# A helical minibinder against a phBC6A51-type homeodomain protein

The starting design is an 84-residue minibinder whose four helices sit against a homeodomain phBC6A51-type domain-containing protein. Structures and outcomes here all come from a prediction model, and none has been tested experimentally.

Target sequence: MTRTDRHKKAMIEALNKNLGVITLACKEVGICRQTHYDWYKEDEKYRKAVDDVENIALDFAESMLHRRIKEGDTTAIIFYLKTKGKKRGYIERQELEHSGKDIIIEFKE

Starting design: SKKQYLIVALIGIAILEILDSEEGKKARKKLIKKMGEEKFKKAKKNIKKFAILVLEDDEDKYLEMIEEVVKNILEFMEELKKSQ

A model of the two together, with the target as the first chain:
Amino acid sequence: MTRTDRHKKAMIEALNKNLGVITLACKEVGICRQTHYDWYKEDEKYRKAVDDVENIALDFAESMLHRRIKEGDTTAIIFYLKTKGKKRGYIERQELEHSGKDIIIEFKE
Amino acid sequence: SKKQYLIVALIGIAILEILDSEEGKKARKKLIKKMGEEKFKKAKKNIKKFAILVLEDDEDKYLEMIEEVVKNILEFMEELKKSQ
Repeated sequence: MTRTDRHKKAMIEALNKNLGVITLACKEVGICRQTHYDWYKEDEKYRKAVDDVENIALDFAESMLHRRIKEGDTTAIIFYLKTKGKKRGYIERQELEHSGKDIIIEFKE
Repeated sequence: SKKQYLIVALIGIAILEILDSEEGKKARKKLIKKMGEEKFKKAKKNIKKFAILVLEDDEDKYLEMIEEVVKNILEFMEELKKSQ
């Protein structure tokens, strides 16, 4: 394993520890953000590993919220639909546009 | 990209819902004892505020909060793991 390969591995580990947040992972590893973006752009294996961190974190969050959605918690349902529904087509964009209504999300304290 | 921040916000909201539920009661009590009720309430408020700012796409403001919010979420997750 080369020095660059060790640094890339450390970056993936740091991303996992910091919920996928690039700036925090870069700070932990001691590399600049540009180095990460260069690797992401040019190294397919590194790019897939970074995307996997993101997908794993999203799957984890979805699993936690799925239980809350099943129990009818409106806050979790609304936030899930705003973040995930566009991607998976859970809420059809055409249906929302035809209704002409905006969903207003308020988080109660 | 913004996607990473949406994921953090989603995780944060999910963690708060669990902490407010019966399942999270033990972890919630330990967090309050360990950090104090005032700091616990502030951490929850920070996570909610961050999530709202991300949904409003107010990048300057949510980037200011990201380090503290991630720290708060990780602390809550750790206590949930210990109590489960």

The binder's first helix lies along the target helix bearing E54, A57, L58, A61 and M64, and also reaches the target's F79. Its second helix offers E23 to target R67, and its third touches target F79 and F107. The fourth covers the target's N18, L19, V21 and L24.

Each design is compared with its parent, the best design up to that point. Changes always refer to binder positions.

## Helix 1 and the bundle behind it

E to L at position 17, in helix 1, gives a design that is expected to be a stronger binder. The glutamate sits near the target's D73, a like charge, whereas the leucine nestles against target R68, T75 and A76. Binder I18 also gains contact with R68, though binder L10 loses target L65. The benefit probably comes from trading repulsion for nonpolar contact, and this design becomes the parent.

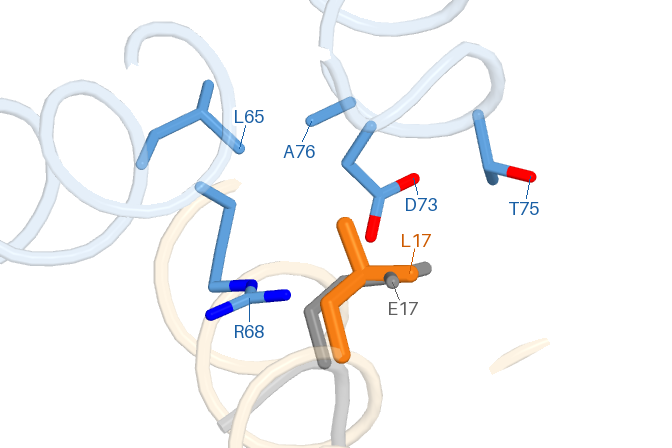
E to L at position 17 near target R68, D73, T75 and A76, with the old side chain gray, the new one orange and target residues blue. Here and below, any dashes link polar atoms that lie close in one sampled model; the description keeps to bonds found in a majority of the models.

With L to I at position 63, in helix 4, predicted binding stays about level. Neither isomer keeps any regular contact with the target, so the interface has little way to tell them apart. The parent keeps its leucine.

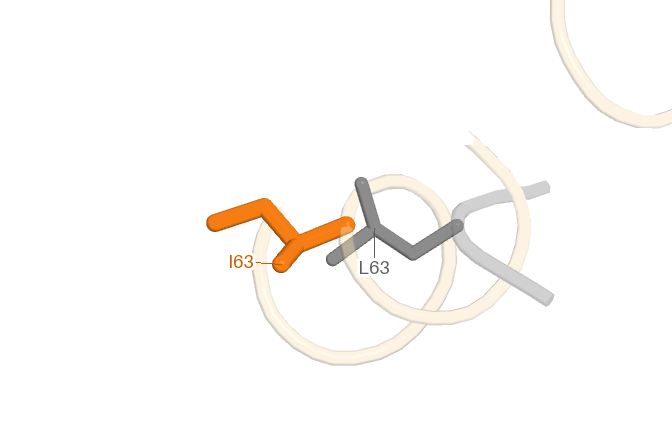
L to I at position 63, with no target residue near enough to draw.

Changing L to Q at position 10, in helix 1, leaves the expected strength much the same. Both side chains lie against target F79 and T83. The glutamine adds a hydrogen bond to T83, while binder I7 loses touch with target E54. The new bond may just repay the cost of tucking away a polar group, and the change is not kept.

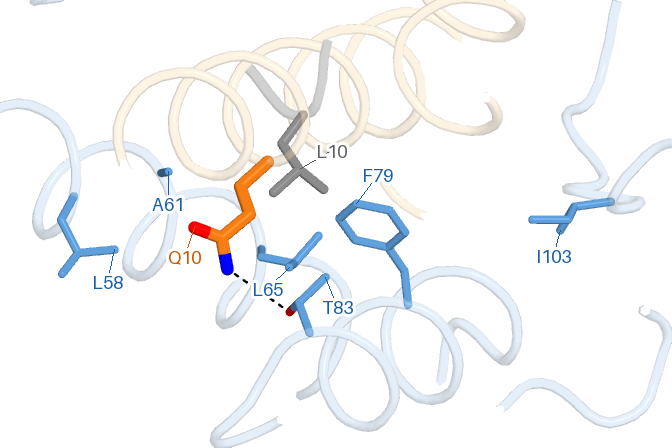
L to Q at position 10, with target residues including F79 and T83.

For Q to R at position 4, near the start of helix 1, the expectation is a much weaker binder. The glutamine rests against target I22 and hydrogen-bonds to its backbone. Arginine instead touches target G20 and forms a salt bridge with target E54. That ion pair seems a poor substitute for a backbone bond, which can fix the end of a helix quite precisely.

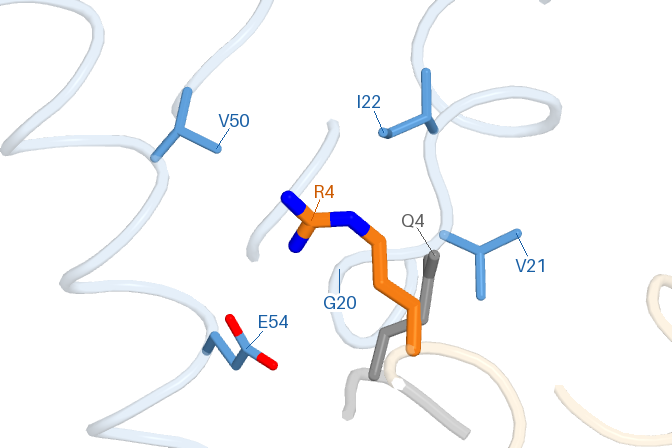
Q to R at position 4, with target G20, I22 and E54 among the residues shown.

## The middle of the interface

I to K at position 15, in helix 1, together with E to K at position 23, in helix 2, is expected to make a far weaker binder. The model cannot place this design reliably, so its contacts are unknown. In the parent, I15 covers target M64 and E23 pairs with target R67. A charge against methionine and a lysine facing arginine could each do harm, and this design cannot separate them.

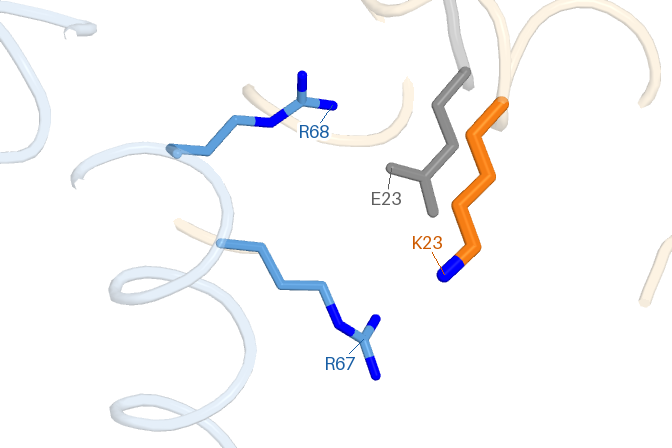
E to K at position 23, beside target R67 and R68.

I to W at position 11, midway along helix 1, makes no appreciable difference to predicted binding. Isoleucine touches target A61, while the indole spreads over target L19, F60, A61 and M64 and hydrogen-bonds to the backbone of A57. But binder V70 loses L19, and binder M77 loses F60. The ring appears to take over surface that helix 4 already covered, and the parent stands.

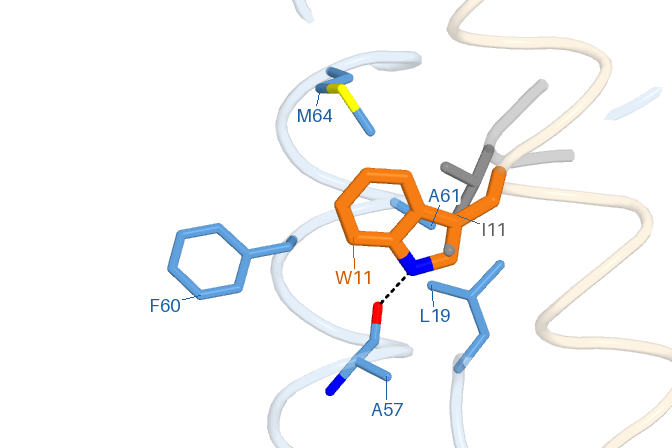
I to W at position 11, among target L19, A57, F60, A61 and M64.

## The side facing target V21 and L24

After E to F at position 67, in helix 4, the design is expected to be a weaker binder. Both residues lean on target L24, but only glutamate can form the salt bridge with target K27. A new contact elsewhere, between binder L6 and target K87, does not make up the difference. The charge pair is probably worth more here than extra hydrophobic bulk.

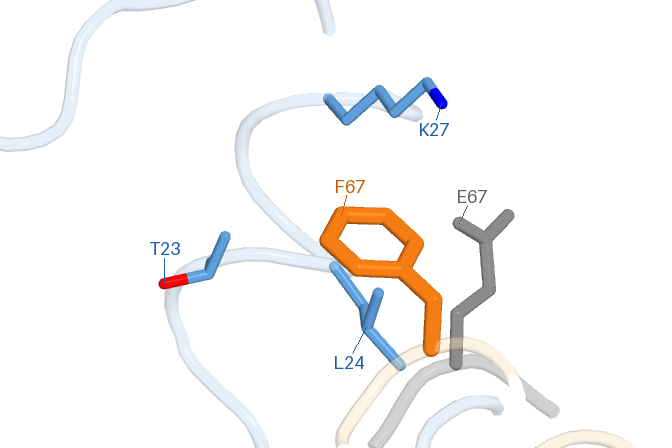
E to F at position 67, next to target T23, L24 and K27.

Y to L at position 5, in helix 1, yields what should be a much weaker binder, as modelled. The tyrosine only grazes target V21 and T23, and the leucine makes no lasting contact. So small a difference does not explain so large a loss. The ring might support the binder's own fold, but that is a guess.

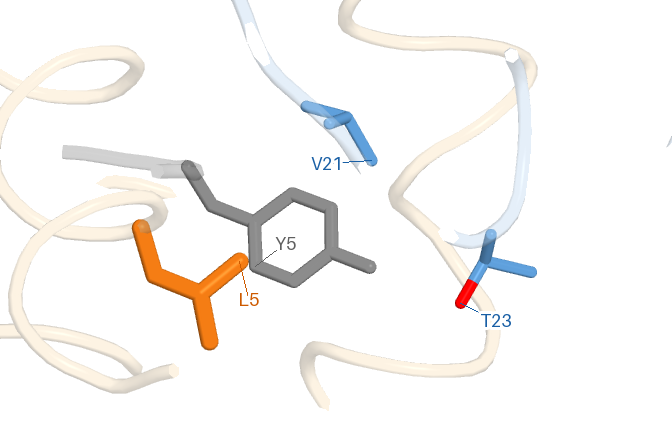
Y to L at position 5, near target V21 and T23.

## Around target F79 and R93

With A to M at position 9, in helix 1, we expect a stronger binder. Old and new side chains alike only brush target F79, so direct contact does not account for it. Elsewhere, binder L55 moves from F79 to target G100, and binder L10 loses target T83. Methionine may alter how helices 1 and 3 settle against the target. This design becomes the parent.

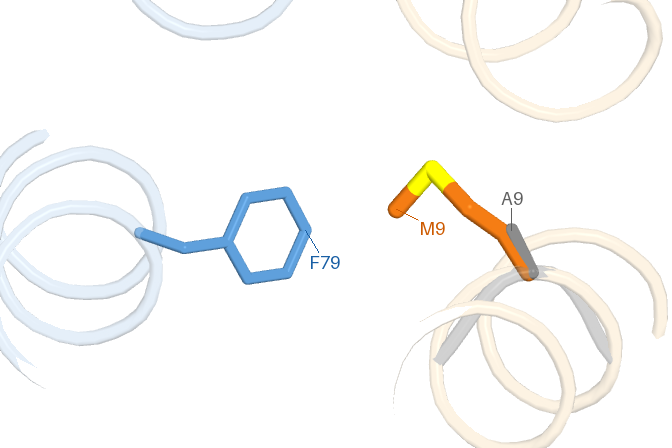
A to M at position 9 near target F79, with the old binder laid onto the new pose.

D to A at position 57, in the loop after helix 3, has essentially no effect on predicted strength. The aspartate is only just within reach of target R93, and alanine has no consistent partner. Opposite charges so loosely associated probably contribute little. The aspartate stays.

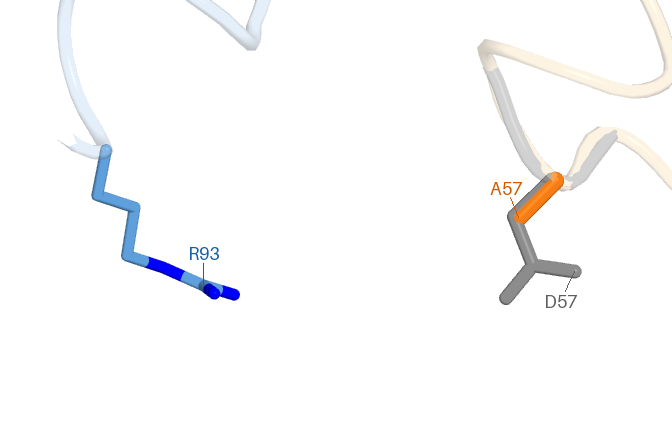
D to A at position 57, near target R93.

## Along the target helix from E54 to R68

Q to P at position 4 and I to L at position 11, both in helix 1, together give an expected weaker binder. Proline touches target G20 and V21 but cannot donate the hydrogen bond to target I22. Leucine retains the parent's contacts with target F60 and A61 and adds L19, which binder I73 and M77 lose. Binder K3 gains a hydrogen bond to target N55, while binder K48 loses one to target F107. The missing I22 bond echoes the arginine result, although neither change is isolated here.

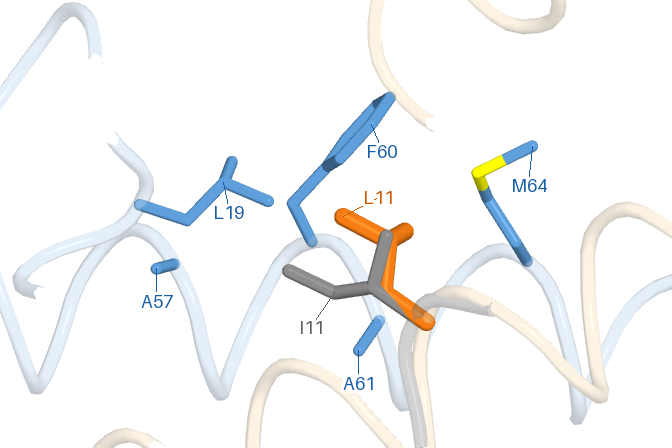
I to L at position 11, with target L19, A57, F60, A61 and M64.

Changing E to L at position 23, in helix 2, is expected to leave a far weaker binder. In this parent the glutamate forms salt bridges with target R67 and R68. Leucine gives these up and touches target E71 instead, while binder I11 and I13 lose target F60 and I104, respectively. As a lone change, it suggests that the arginines need an acidic partner.

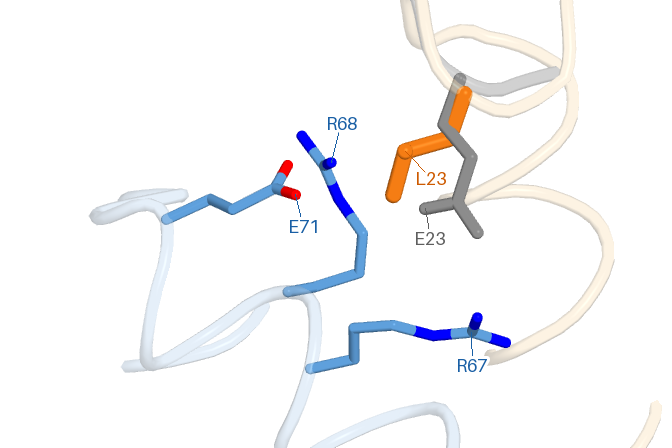
E to L at position 23, near target R67, R68 and E71.

For A to R at position 14, in helix 1, combined with K to N at position 41, in helix 3, a much weaker binder is predicted. No dependable arrangement of the complex emerges. In the parent, A14 sits against target M64, while K41 has no regular partner. Crowding by arginine is the likelier cause, though the paired changes leave that unproven.

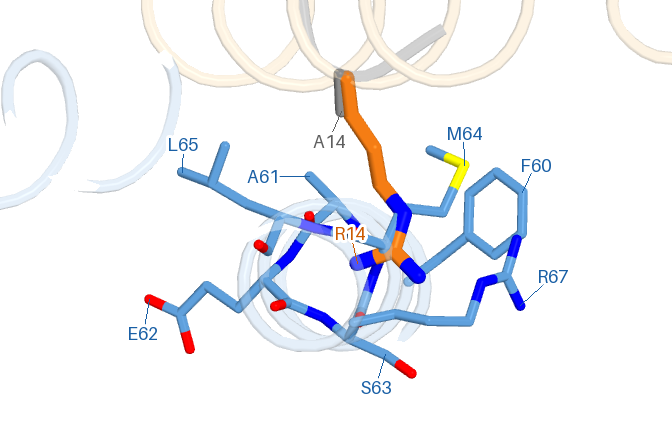
A to R at position 14, laid onto the earlier design's pose, with target residues including A61, M64 and L65.

## Helix 3 and its neighbors

I to E at position 52, in helix 3, leaves expected binding about where it was. Isoleucine lies against target K101 and I104, and glutamate holds on to neither. Binder I11, I13 and K48 also lose contacts, while binder M9 settles against target F79. The contacts near the target's C-terminus may be loose enough to spare, but the change is not adopted.

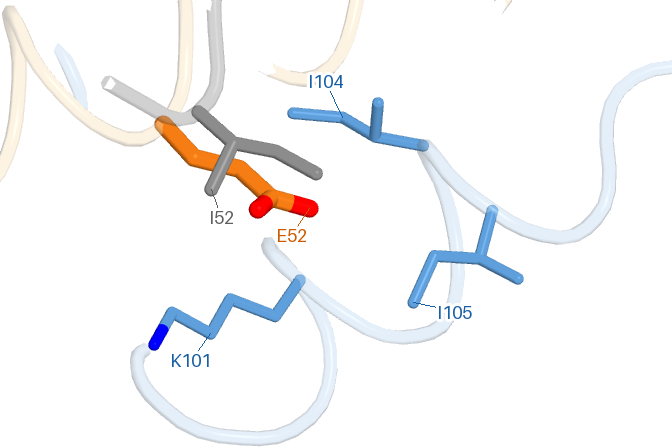
I to E at position 52, beside target K101, I104 and I105.

With F to H at position 40, also in helix 3, the design is expected to bind about as well as the parent. Neither ring engages the target consistently, which probably explains why a more polar one is tolerated. Phenylalanine remains.

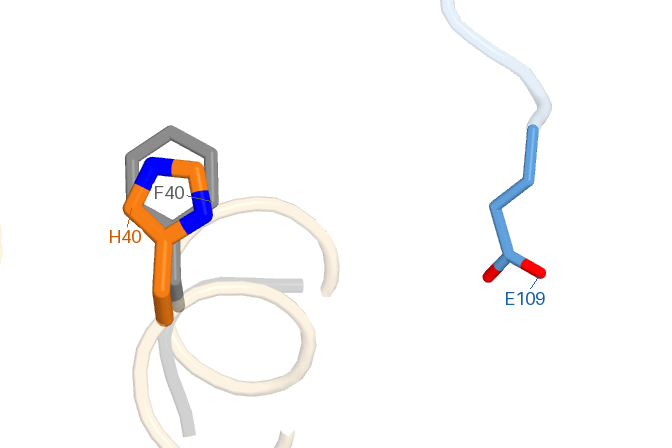
F to H at position 40, with target E109.

E to Y at position 23, in helix 2, plus K to R at position 48, in helix 3, makes for a far weaker binder in the prediction. Tyrosine hydrogen-bonds to target R67 and reaches target E71, but the salt bridges are gone. Arginine keeps target I104 and trades F107, including its backbone bond, for K108. Helix 1 gains some contacts and loses others. The changes share the result, yet every replacement of E23 has come with a large predicted loss.

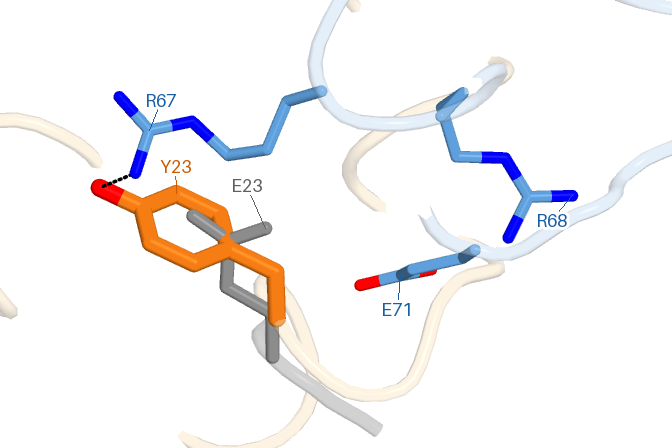
E to Y at position 23, near target R67, R68 and E71.

K to R at position 41, in helix 3, barely moves the predicted strength. The charge is preserved and neither side chain has a stable hold on the target, so little difference would be anticipated. The parent is retained.

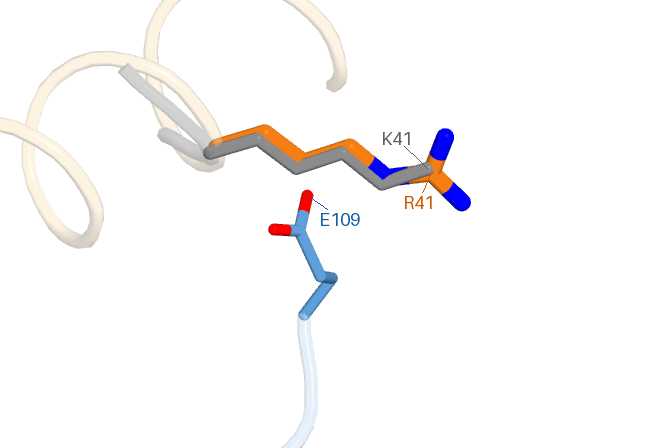
K to R at position 41, with target E109.

## The contact face of helix 1

Q to R at position 4 with A to R at position 14 is expected to give a much weaker binder. The model finds no trustworthy placement to set against the parent, where Q4 bonds to target I22 and A14 meets target M64. Arginine at position 4 was already very costly alone, so this says little more about position 14.

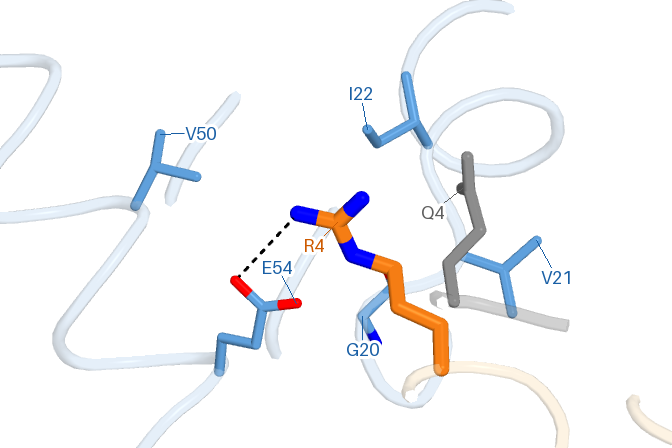
Q to R at position 4, with target G20, V21, I22, V50 and E54.

I to L at position 11 with A to G at position 14 is expected to give a stronger binder. Leucine keeps target F60 and A61 and adds L19 and A57, while glycine only skims target M64. Binder S21 gains target R68 as binder E23 loses its salt bridge to it, and binder E56 comes near the like-charged target E97. A smaller residue at 14 may let the leucine seat more fully, but neither change was tried alone. Both are kept.

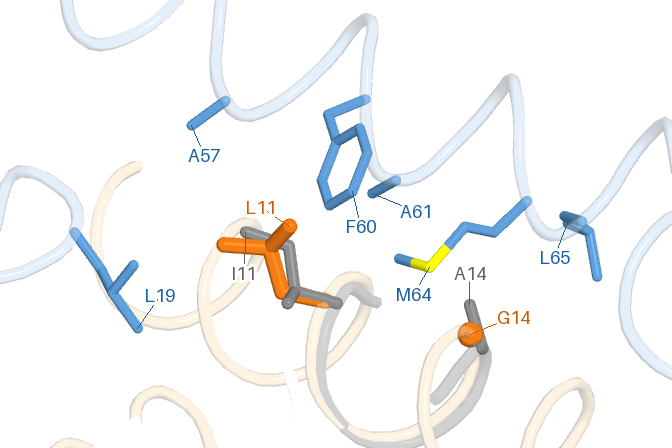
I to L at position 11 and A to G at position 14, with target L19, A57, F60, A61, M64 and L65.

## What this target wants

That last design is the best overall, carrying M9, L11, G14 and L17. Its interface is modelled with confidence, and it is expected to be a much stronger binder than the start.

Final design: SKKQYLIVMLLGIGILLILDSEEGKKARKKLIKKMGEEKFKKAKKNIKKFAILVLEDDEDKYLEMIEEVVKNILEFMEELKKSQ

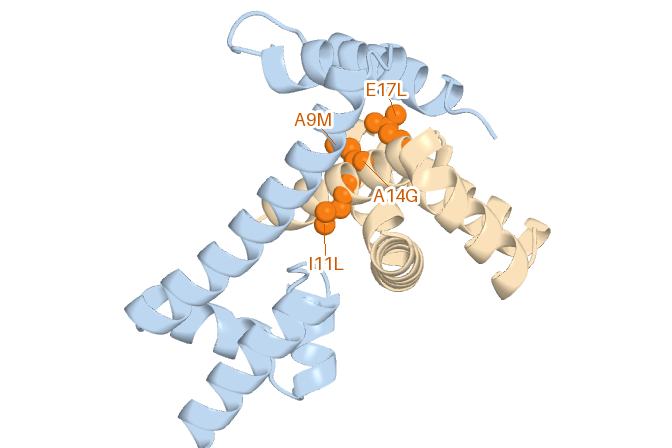
The final complex, with the target pale blue, the binder pale orange and side chains that differ from the start as orange spheres.

The predictions favor a largely nonpolar face on binder helix 1, with I7, L11, I15 and I18 following the target helix from E54 to R68. Leucine suits position 17, where an acid would sit near target D73. Position 14 appears to want something small, and position 9 prefers methionine to alanine. Helix 4 extends the nonpolar surface, with V70, I73, L74 and M77 around target L19.

Around that surface, the predictions favor specific polar partners: glutamine at 4 for the backbone of target I22, glutamate at 23 for target R67, and glutamate at 67 for target K27. Tyrosine at 5 is worth keeping, though its role is unclear. Binder positions 10, 40, 41, 52, 57 and 63 tolerate the single changes tried.

What the predictions argue against is giving up those polar partners and, less certainly, putting long positive side chains at 14 or 15. Extra bulk at 11 brings no predicted gain when it displaces contacts the binder already makes.